# Fitting an antibody Fv to a DUF1858 protein

A largely helical surface that mixes hydrocarbon side chains with charged and polar ones poses a chemical problem: a binder must cover the nonpolar groups without leaving the polar ones stripped of water and unpaired. Here that surface belonged to a DUF1858 domain-containing protein from Bacillota, and the binder was an antibody Fv. All structures and outcomes below were computed, and none was checked by experiment.

Target sequence: MDINNLTKLAELFKQYPFLKDELVKYSDKFAALNNPLAKAVVSQVNLEQVSQTSGLDVNTLIAKIKEIIAAHQA

Starting Fv: VH: EVQLQQSGAELVKPGASVKLSCTASGFTITKNFMHWVKQRPEQGLEWIGRIFPVFNVIKYDPKFQGKATITADTSSNAAYLQLSSLTSEDTAVYFCARDDDGLDYWGQGTLVTVSS VL: DIVLTQSPASLAVSLGQRATISCRASESVNELLGSFMHWYQQKPGQPPKLLIYRTSNLESGIPTRFSGSGSRTDFTLTINPVEADDVATYYCQQEGANSSAFGGGTKLEIK

Predicted structure:
């Protein structure tokens, strides 16, 4: 899929089911994604918003996501 | 040990605003939803809203839209409830609670009394 | 938004007997859609205490004489046998993707 700063977390997790667990491994800032109510949150946030709250540059975050996806498809 | 320490009782006049605090220890608030719940004297529980601090996503019960403002400060590990344009209907105990498969830890409550 | 109707509003039960508290939701509570039902106990001057989460799961430290059941719109908290320490007000709570609601409460007394 085309991944940019406006891509919603819910879209990424639908397309790449392994990504949530890999993001939690990458940073404990994502540990809250394991909460059952997180579905409501992930449908409302895009990668720009995640970048702002995580402190990661959005392009760095996108590159990491693409790296994780590539590693699982190899 | 998980604890939620709430700020002290408030005696305020109608029309004023008040900001209540809830400081967490034993966990970091970025790992959970945090909720605010109102209880009027001798009455039941009313859900005000919740915040997901890691992404700053906030939801309110519609009846508190415009009355309540929920915020969080991850650096001080605290959540806040601001109540505006206070009336006698706002006299209540206000609880904060951590959401971890239900509201498993609650603060001690903060009494807000609105008196003319 | 979901409205929860608890019944009865108050209940008097003899020690050692069964207490049954009902919570009826105005809309289906479906865990697959991110909607959950929880139960709390509250004694005067104290914050509420979580008893049962997601319909039937007993919270750590809660005696096994508390149990929950139900589905869709009809949910039940059962206390069996009732002990003196159970004098309290009990609340159901629906927790969902966009909002949450509490039932009106059920006051349990020993007769």
């Amino acid at each position: 899929m085309d991944i940019n700063n406006l891509t919603k977390l819910a879209e990424l997790f639908k397309q790449y089911p392994f990504l949530k667990d890999e993001l939690v491994k990458y940073s404990d800032k994502f540990a809250a994604l394991n909460n059952p109510l997180a579905k409501a949150v992930v449908s409302q946030v895009n990668l720009e918003q995640v970048s702002q709250t995580s402190g990661l540059d959005v392009n760095t975050l996108i590159a990491k996501i693409k790296e994780i996806i590539a590693a699982h498809q190899a | 040990e998980v604890q939620l320490q709430q700020s002290g009782a408030e005696l305020v006049k109608p029309g004023a605003s008040v900001k209540l605090s809830c400081t967490a220890s034993g966990f970091t608030i970025t790992k959970n939803f945090m909720h605010w719940v109102k209880q009027r004297p001798e009455q039941g529980l009313e859900w005000i809203g919740r915040i997901f601090p890691v992404f700053n996503v906030i939801k309110y019960d519609p009846k508190f839209q415009g009355k309540a403002t929920i915020t969080a400060d991850t650096s001080s590990n605290a959540a806040y409830l601001q109540l505006s344009s206070l009336t006698s209907e706002d006299t209540a105990v206000y609880f904060c609670a951590r959401d971890d498969d239900g509201l498993d830890y609650w603060g001690q409550g903060t009494l807000v009394t609105v008196s003319s | 938004d979901i409205v929860l109707t608890q019944s009865p509003a108050s209940l008097a039960v003899s020690l050692g007997q069964r207490a049954t508290i009902s919570c009826r939701a105005s809309e289906s509570v479906n865990e697959l859609l991110g909607s959950f039902m929880h139960w709390y106990q509250q004694k005067p001057g104290q914050p509420p205490k979580l008893l049962i989460y997601r319909t039937s799961n007993l919270e750590s430290g809660i005696p096994t004489r508390f149990s929950g059941s139900g589905s869709r719109t009809d949910f039940t908290l059962t206390i069996n046998p009732v002990e003196a320490d159970d004098v309290a007000t009990y609340y159901c709570q629906q927790e969902g993707a966009n909002s949450s609601a509490f039932g009106g409460g059920t006051k349990l007394e020993i007769k």

Numbering is sequential along each chain, and binder residues are marked VH or VL. Each round began from the baseline, the best design so far.

## Round 1: VH F33->W, VH F55->M and VL L32->R

VH F33, in CDR-H1, lay against target N35, L37 and V41. VH F55, in CDR-H2, sat among target L9, F30, L33, V41, V45 and V50, while VL L32, in CDR-L1, grazed target K39. On this prediction, the three substitutions would make binding much weaker, so they were dropped. No reliable pose emerged. Reshaping two aromatic contacts may have spoiled the fit, but no single substitution could be blamed.

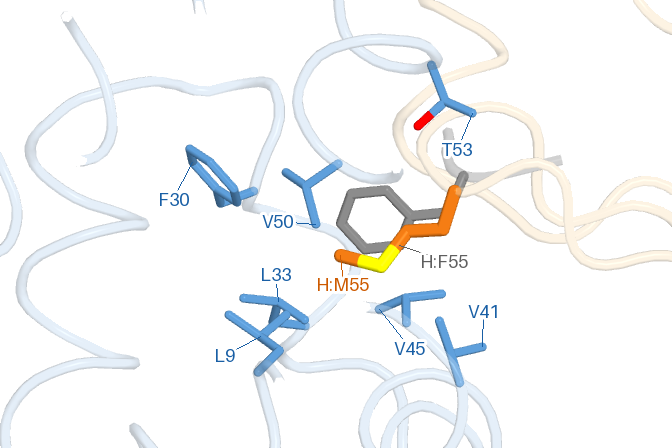
VH F55->M is shown with the old side chain in gray, the new one in orange and target residues, including L9, F30, L33 and V45, in blue. In every panel, a dashed line is a polar contact in that particular model; the text counts only contacts that most of the models share.

## Round 2: VH V54->Y

VH V54, in CDR-H2, hydrogen-bonded through its backbone to target T53. Tyrosine was evaluated here and hurt predicted binding, so valine stayed. The variant could not be placed with confidence; perhaps the ring was too large for the space.

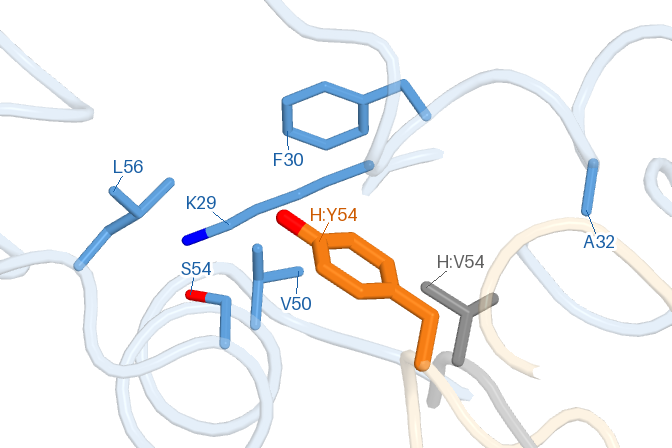
VH V54->Y is shown with target K29, F30, A32, V50, S54 and L56.

## Round 3: VH F52->M

VH F52, in CDR-H2, rested on target A32 and V41. As modelled, methionine probably improved binding, and it entered the baseline. It kept both contacts, although VH F55 lost touch with target V41. The contacts alone did not explain the gain, but a flexible nonpolar chain may have settled more easily than a rigid ring.

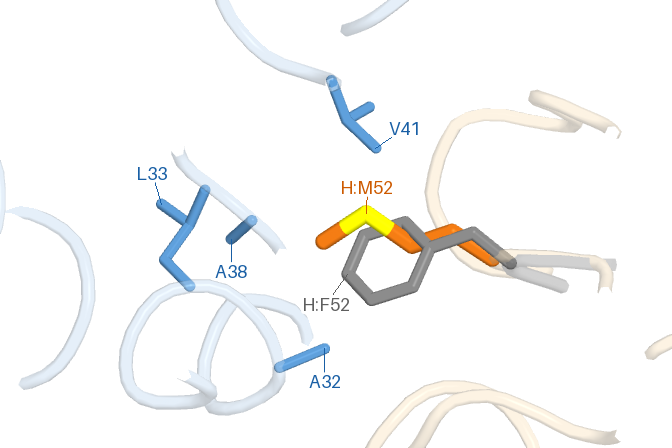
VH F52->M is shown with target A32, L33, A38 and V41.

## Round 4: VH V54->I and VL L32->T

VH V54 had its backbone bond to target T53, while VL L32 now had no stable contact. The pair was expected to leave binding about as it was and was not kept. Isoleucine preserved the bond and reached target K29 and S54; threonine found no partner. A slightly larger aliphatic side chain apparently fitted at VH 54.

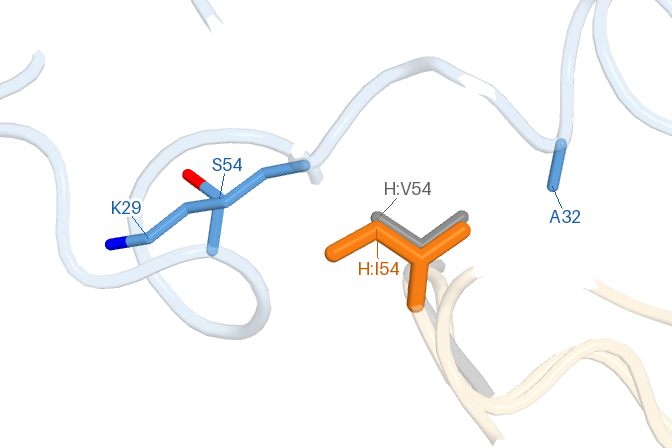
VH V54->I is shown with target K29, A32 and S54.

## Round 5: VH T30->F and VH F55->V

VH T30, in CDR-H1, brushed target K29 and A32, and VH F55 contacted target L9, L33, V45 and V50. On this prediction, the pair would make binding little different, and the baseline stood.

VH V55 retained only target V45, but VH F30 lay against target K29, T53 and S54. VH K31 gained a backbone hydrogen bond with target A32, VH M52 reached target V42, and VL A97 met target A40. These gains may have offset the loss of the ring at VH 55.

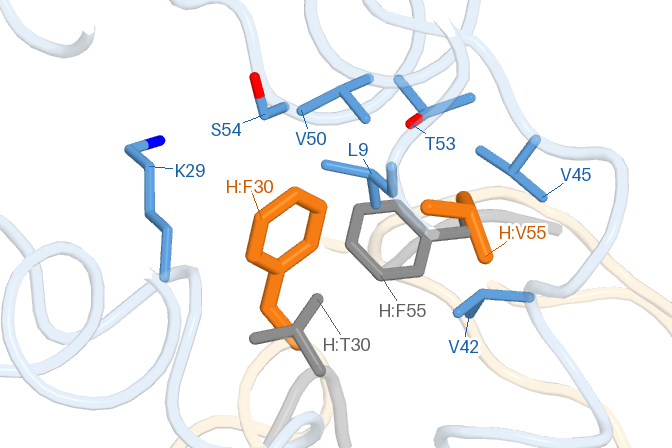
VH F55->V and VH T30->F are shown with target residues including K29, V45, T53 and S54.

## Round 6: VL L32->D

VL L32 had no lasting contact with the target. Aspartate neither helped nor hurt computed binding appreciably and was set aside. It made no lasting contact either, so its charge presumably stayed in water.

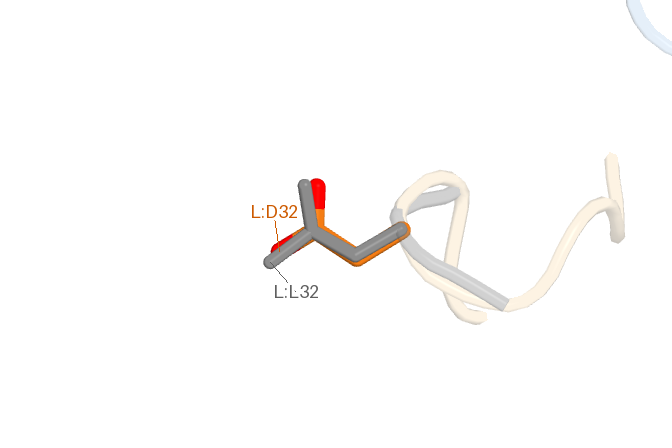
VL L32->D is shown with no target residue near enough to draw.

## Round 7: VH F33->Q, VH R50->W and VH K59->L

VH F33 covered target N35, L37, A38 and V41. In CDR-H2, VH R50 skimmed target L37 and VH K59 skimmed target Q44. Judging by the prediction, the trio probably impaired binding severely, and it was discarded. No dependable pose remained. Trading a contacting ring for a polar amide was a plausible cause, though the other substitutions also changed shape and removed charge.

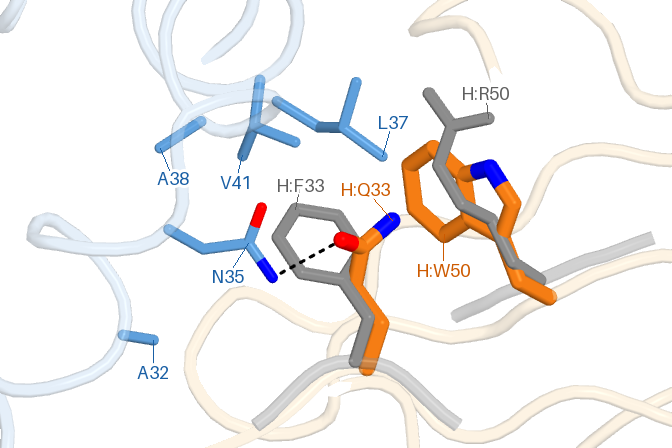
VH F33->Q and VH R50->W are shown with target A32, N35, L37, A38 and V41.

## Round 8: VH N56->D and VH V57->T

In CDR-H2, VH N56 lightly touched target T53, and VH V57 leaned on target V41. The pair was expected to weaken binding and was rejected. The contacts were unchanged and offered no explanation. Threonine resembles valine in shape but may have put a hydroxyl against hydrocarbon, or the new charge may have been unfavorable.

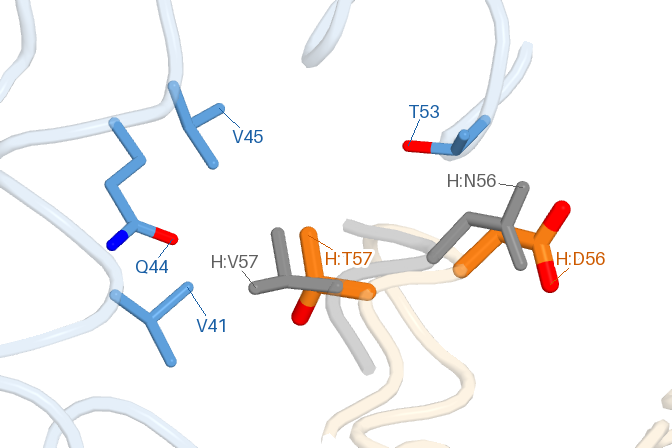
VH V57->T and VH N56->D are shown with target V41, Q44, V45 and T53.

## Round 9: VH T30->I and VH K31->Q

VH T30 grazed target K29 and A32. Its neighbor VH K31 lay against target D28 and A31, forming a salt bridge with the aspartate. On this prediction, the pair would make binding much stronger, and both joined the baseline.

VH I30 rested on target K29, as VH V54 now did too. VH Q31 kept the lysine's packing, replaced the salt bridge with a hydrogen bond, and bonded backbone to backbone with target A32. Exposed salt bridges often contribute little because water competes for both charges, so closer packing and hydrogen bonding may have outweighed this one. The credit belonged to the pair.

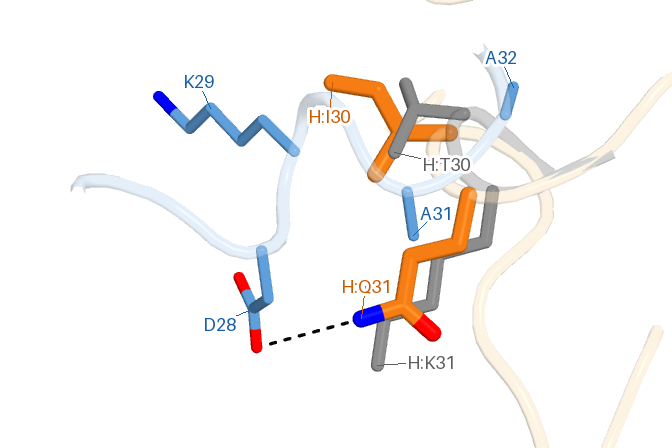
VH K31->Q and VH T30->I are shown with target D28, K29, A31 and A32.

## Round 10: VH F33->Y, VH N56->F and VL G96->E

VH F33 lay across target N35, L37, A38 and V41. VH N56 just reached target T53, and VL G96, in CDR-L3, just reached target L37. When evaluated, the set badly hurt predicted binding and was dropped. The pose was too uncertain to interpret, but every substitution added bulk, so crowding was possible.

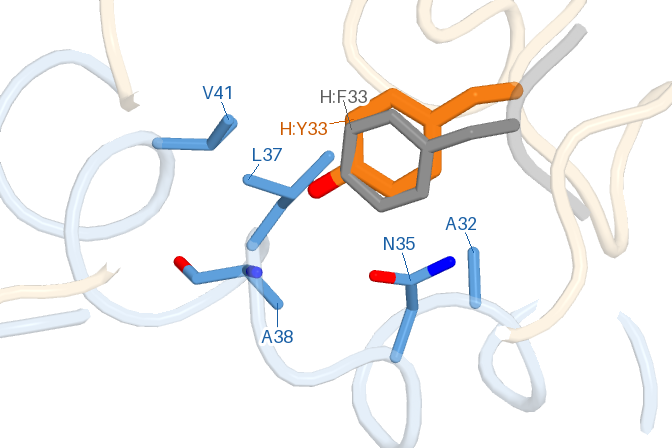
VH F33->Y is shown with target A32, N35, L37, A38 and V41.

## Round 11: VL E31->P

VL E31, in CDR-L1, had no regular target partner. In the model, proline probably made no real difference to binding, and it was not adopted. It also lacked a partner, suggesting that this position lay outside the interface.

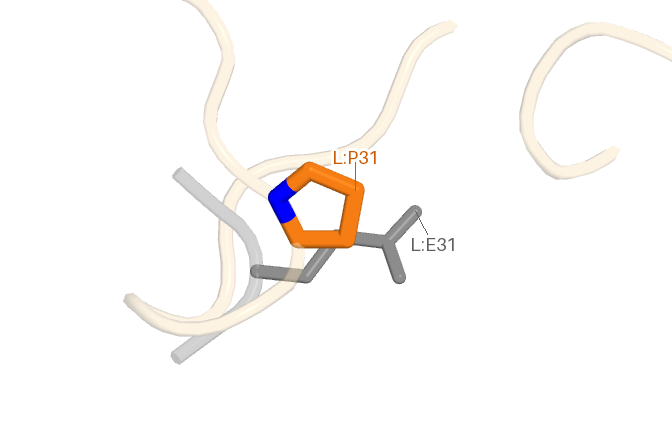
VL E31->P is shown with no target residue within drawing range.

## Round 12: VH R50->K, VH V57->R and VH K59->Y

VH R50 now pressed on target L37 and VH V57 on target V41, while VH K59 brushed target Q44. The set was expected to weaken binding greatly, so the baseline held. No trustworthy pose was found. A long, charged arginine may have suited target V41 poorly, but its effect was not isolated.

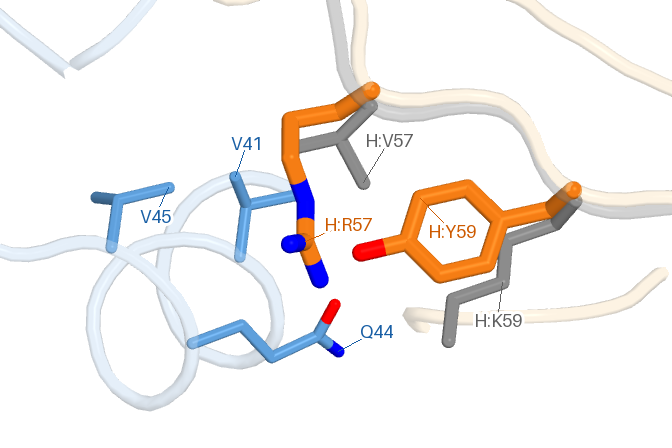
VH V57->R and VH K59->Y, overlaid on the earlier design's pose, are shown with target V41, Q44 and V45.

## Round 13: VH V54->E

VH V54 by now contacted target K29 and F30, alongside its backbone bond to target T53. On this prediction, glutamate would make binding much weaker, and it was rejected.

Glutamate kept those contacts and added a hydrogen bond to the backbone of target F30. VH M52 and VH F55 gained target V42, and VH D101 gained target P36, but VH F33 lost target L37 and VH M52 lost target V41. The new bond may not have repaid the cost of partly burying a charge and shifting the nonpolar packing.

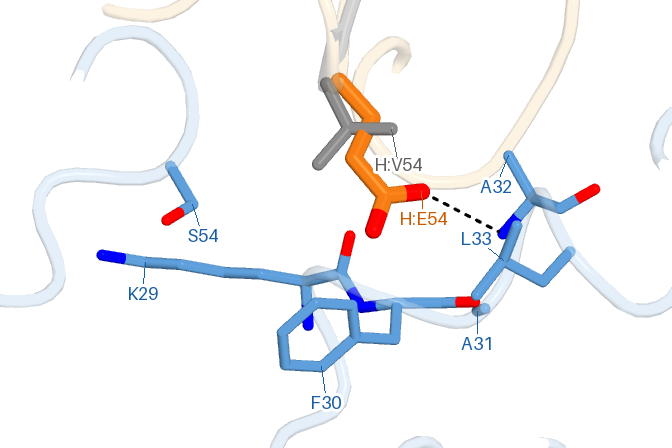
VH V54->E is shown with target K29, F30, A31, A32, L33 and S54.

## Round 14: VL T55->I and VL E95->T

VL T55, in CDR-L2, had no persistent contact, and VL E95, in CDR-L3, lay against target L37. The pair neither helped nor hurt modelled binding noticeably and was left out. Isoleucine found no partner, threonine only grazed target L37, and VH Q31 gained a hydrogen bond to the backbone of target D28. These shifts were presumably minor or cancelled out.

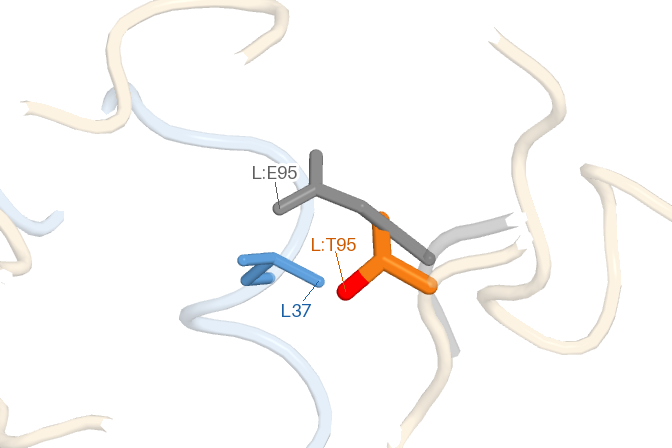
VL E95->T is shown with target L37.

## Round 15: VH I29->V, VH N32->Y and VL L33->G

Neither VH I29, in CDR-H1, nor VL L33, in CDR-L1, held a stable target contact, and VH N32 only skimmed target A32. As computed, the trio probably improved binding, and all three entered the baseline. The new residues touched no more than the old, although VH M52 gained target L33. Direct contacts did not explain the result; a change in loop shape may have contributed.

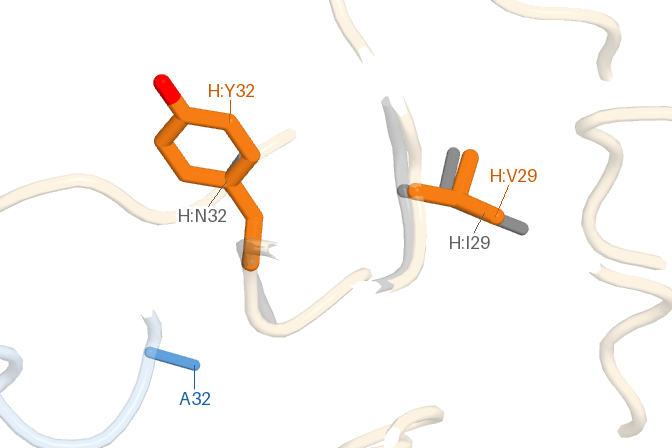
VH N32->Y and VH I29->V are shown with target A32.

## Round 16: VH F33->Y and VH P53->Q

VH F33 still covered target N35, L37, A38 and V41, and VH P53, in CDR-H2, brushed target T53. The pair was expected to weaken binding sharply and was discarded.

Tyrosine kept target N35 and L37, hydrogen-bonding to the latter's backbone, but lost target A38 and V41. Glutamine had no stable contact. VL F36 gained target L37, while VH M52 lost target L33. The hydroxyl may have displaced the ring, or removing proline may have loosened CDR-H2.

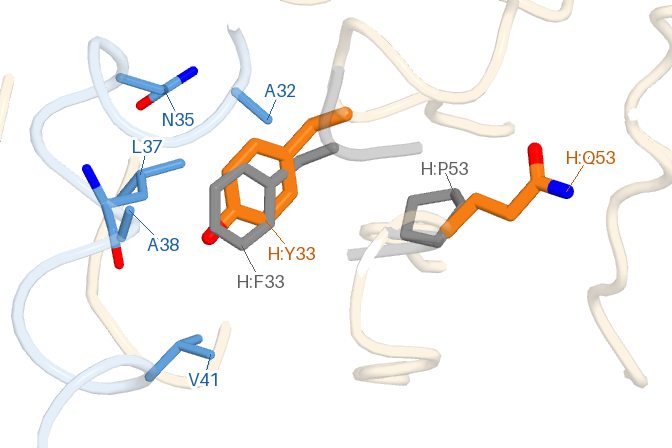
VH F33->Y and VH P53->Q are shown with target A32, N35, L37, A38 and V41.

## Round 17: VH D101->S

VH D101, in CDR-H3, made glancing contact with target N35 and P36. On this prediction, serine would leave binding much the same, so aspartate stayed. Serine grazed only target N35, and VH D99 lost its backbone hydrogen bond to that residue, a bond that apparently contributed little overall.

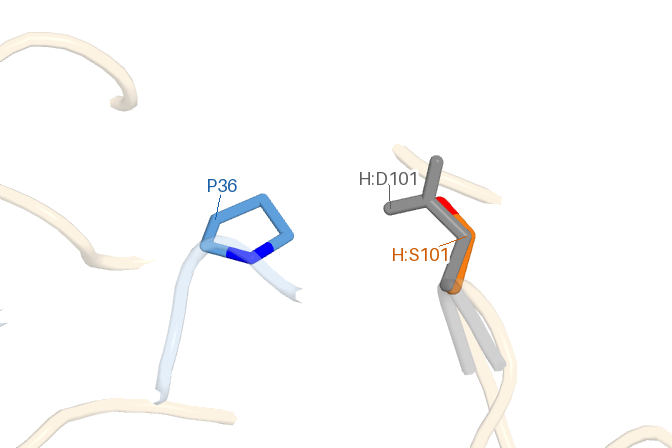
VH D101->S is shown with target P36.

## Round 18: VL E95->V

VL E95 rested against target L37. Valine was evaluated, had little effect on predicted binding and was not retained. It kept that contact, while VH F33 gained target A32 and VL L32 gained target L37. As with threonine, the result suggested that this position did not need a charge.

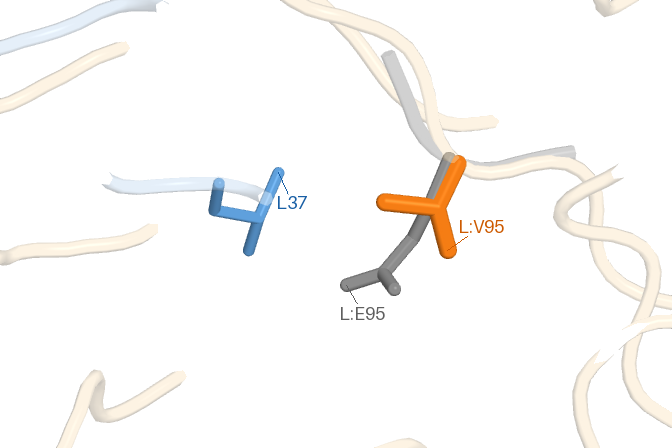
VL E95->V is shown with target L37.

## The final design and what the target favored

The best design came from round 15 and carried VH I29->V, VH T30->I, VH K31->Q, VH N32->Y, VH F52->M and VL L33->G. It was predicted to bind far better than the starting Fv, with a confidently modelled interface.

Final Fv: VH: EVQLQQSGAELVKPGASVKLSCTASGFTVIQYFMHWVKQRPEQGLEWIGRIMPVFNVIKYDPKFQGKATITADTSSNAAYLQLSSLTSEDTAVYFCARDDDGLDYWGQGTLVTVSS VL: DIVLTQSPASLAVSLGQRATISCRASESVNELGGSFMHWYQQKPGQPPKLLIYRTSNLESGIPTRFSGSGSRTDFTLTINPVEADDVATYYCQQEGANSSAFGGGTKLEIK

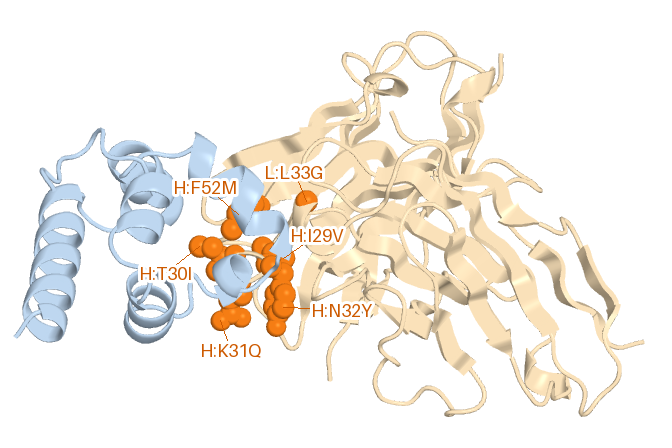
The final complex is shown with the target in pale blue, the binder in pale orange and side chains that differ from the start as orange spheres.

The predictions favored a largely nonpolar interface carried by CDR-H1 and CDR-H2. Phenylalanine at VH 33 covered target N35, L37, A38 and V41, flexible methionine at VH 52 met target A32, L33 and V41, and valine at VH 57 also met target V41. Phenylalanine at VH 55 reached the cluster around target L9, F30 and V50, although valine was tolerated alongside VH T30->F. Near target D28 and K29, the favored pairing was aliphatic isoleucine at VH 30 with neutral, hydrogen-bonding glutamine at VH 31. VH D99 supplied hydrogen bonds to target N35, and VL F36 and VL E95 added packing on target P36 and L37, respectively.

The predictions also favored keeping the round 15 substitutions together and holding VH 54 to valine or isoleucine, avoiding tyrosine and especially glutamate. They argued against replacing VH F33 or making VH 57 polar or charged, although those changes were only tried alongside others. Throughout, an added hydrogen bond was no guarantee of better predicted binding, particularly when existing nonpolar contacts were lost with it.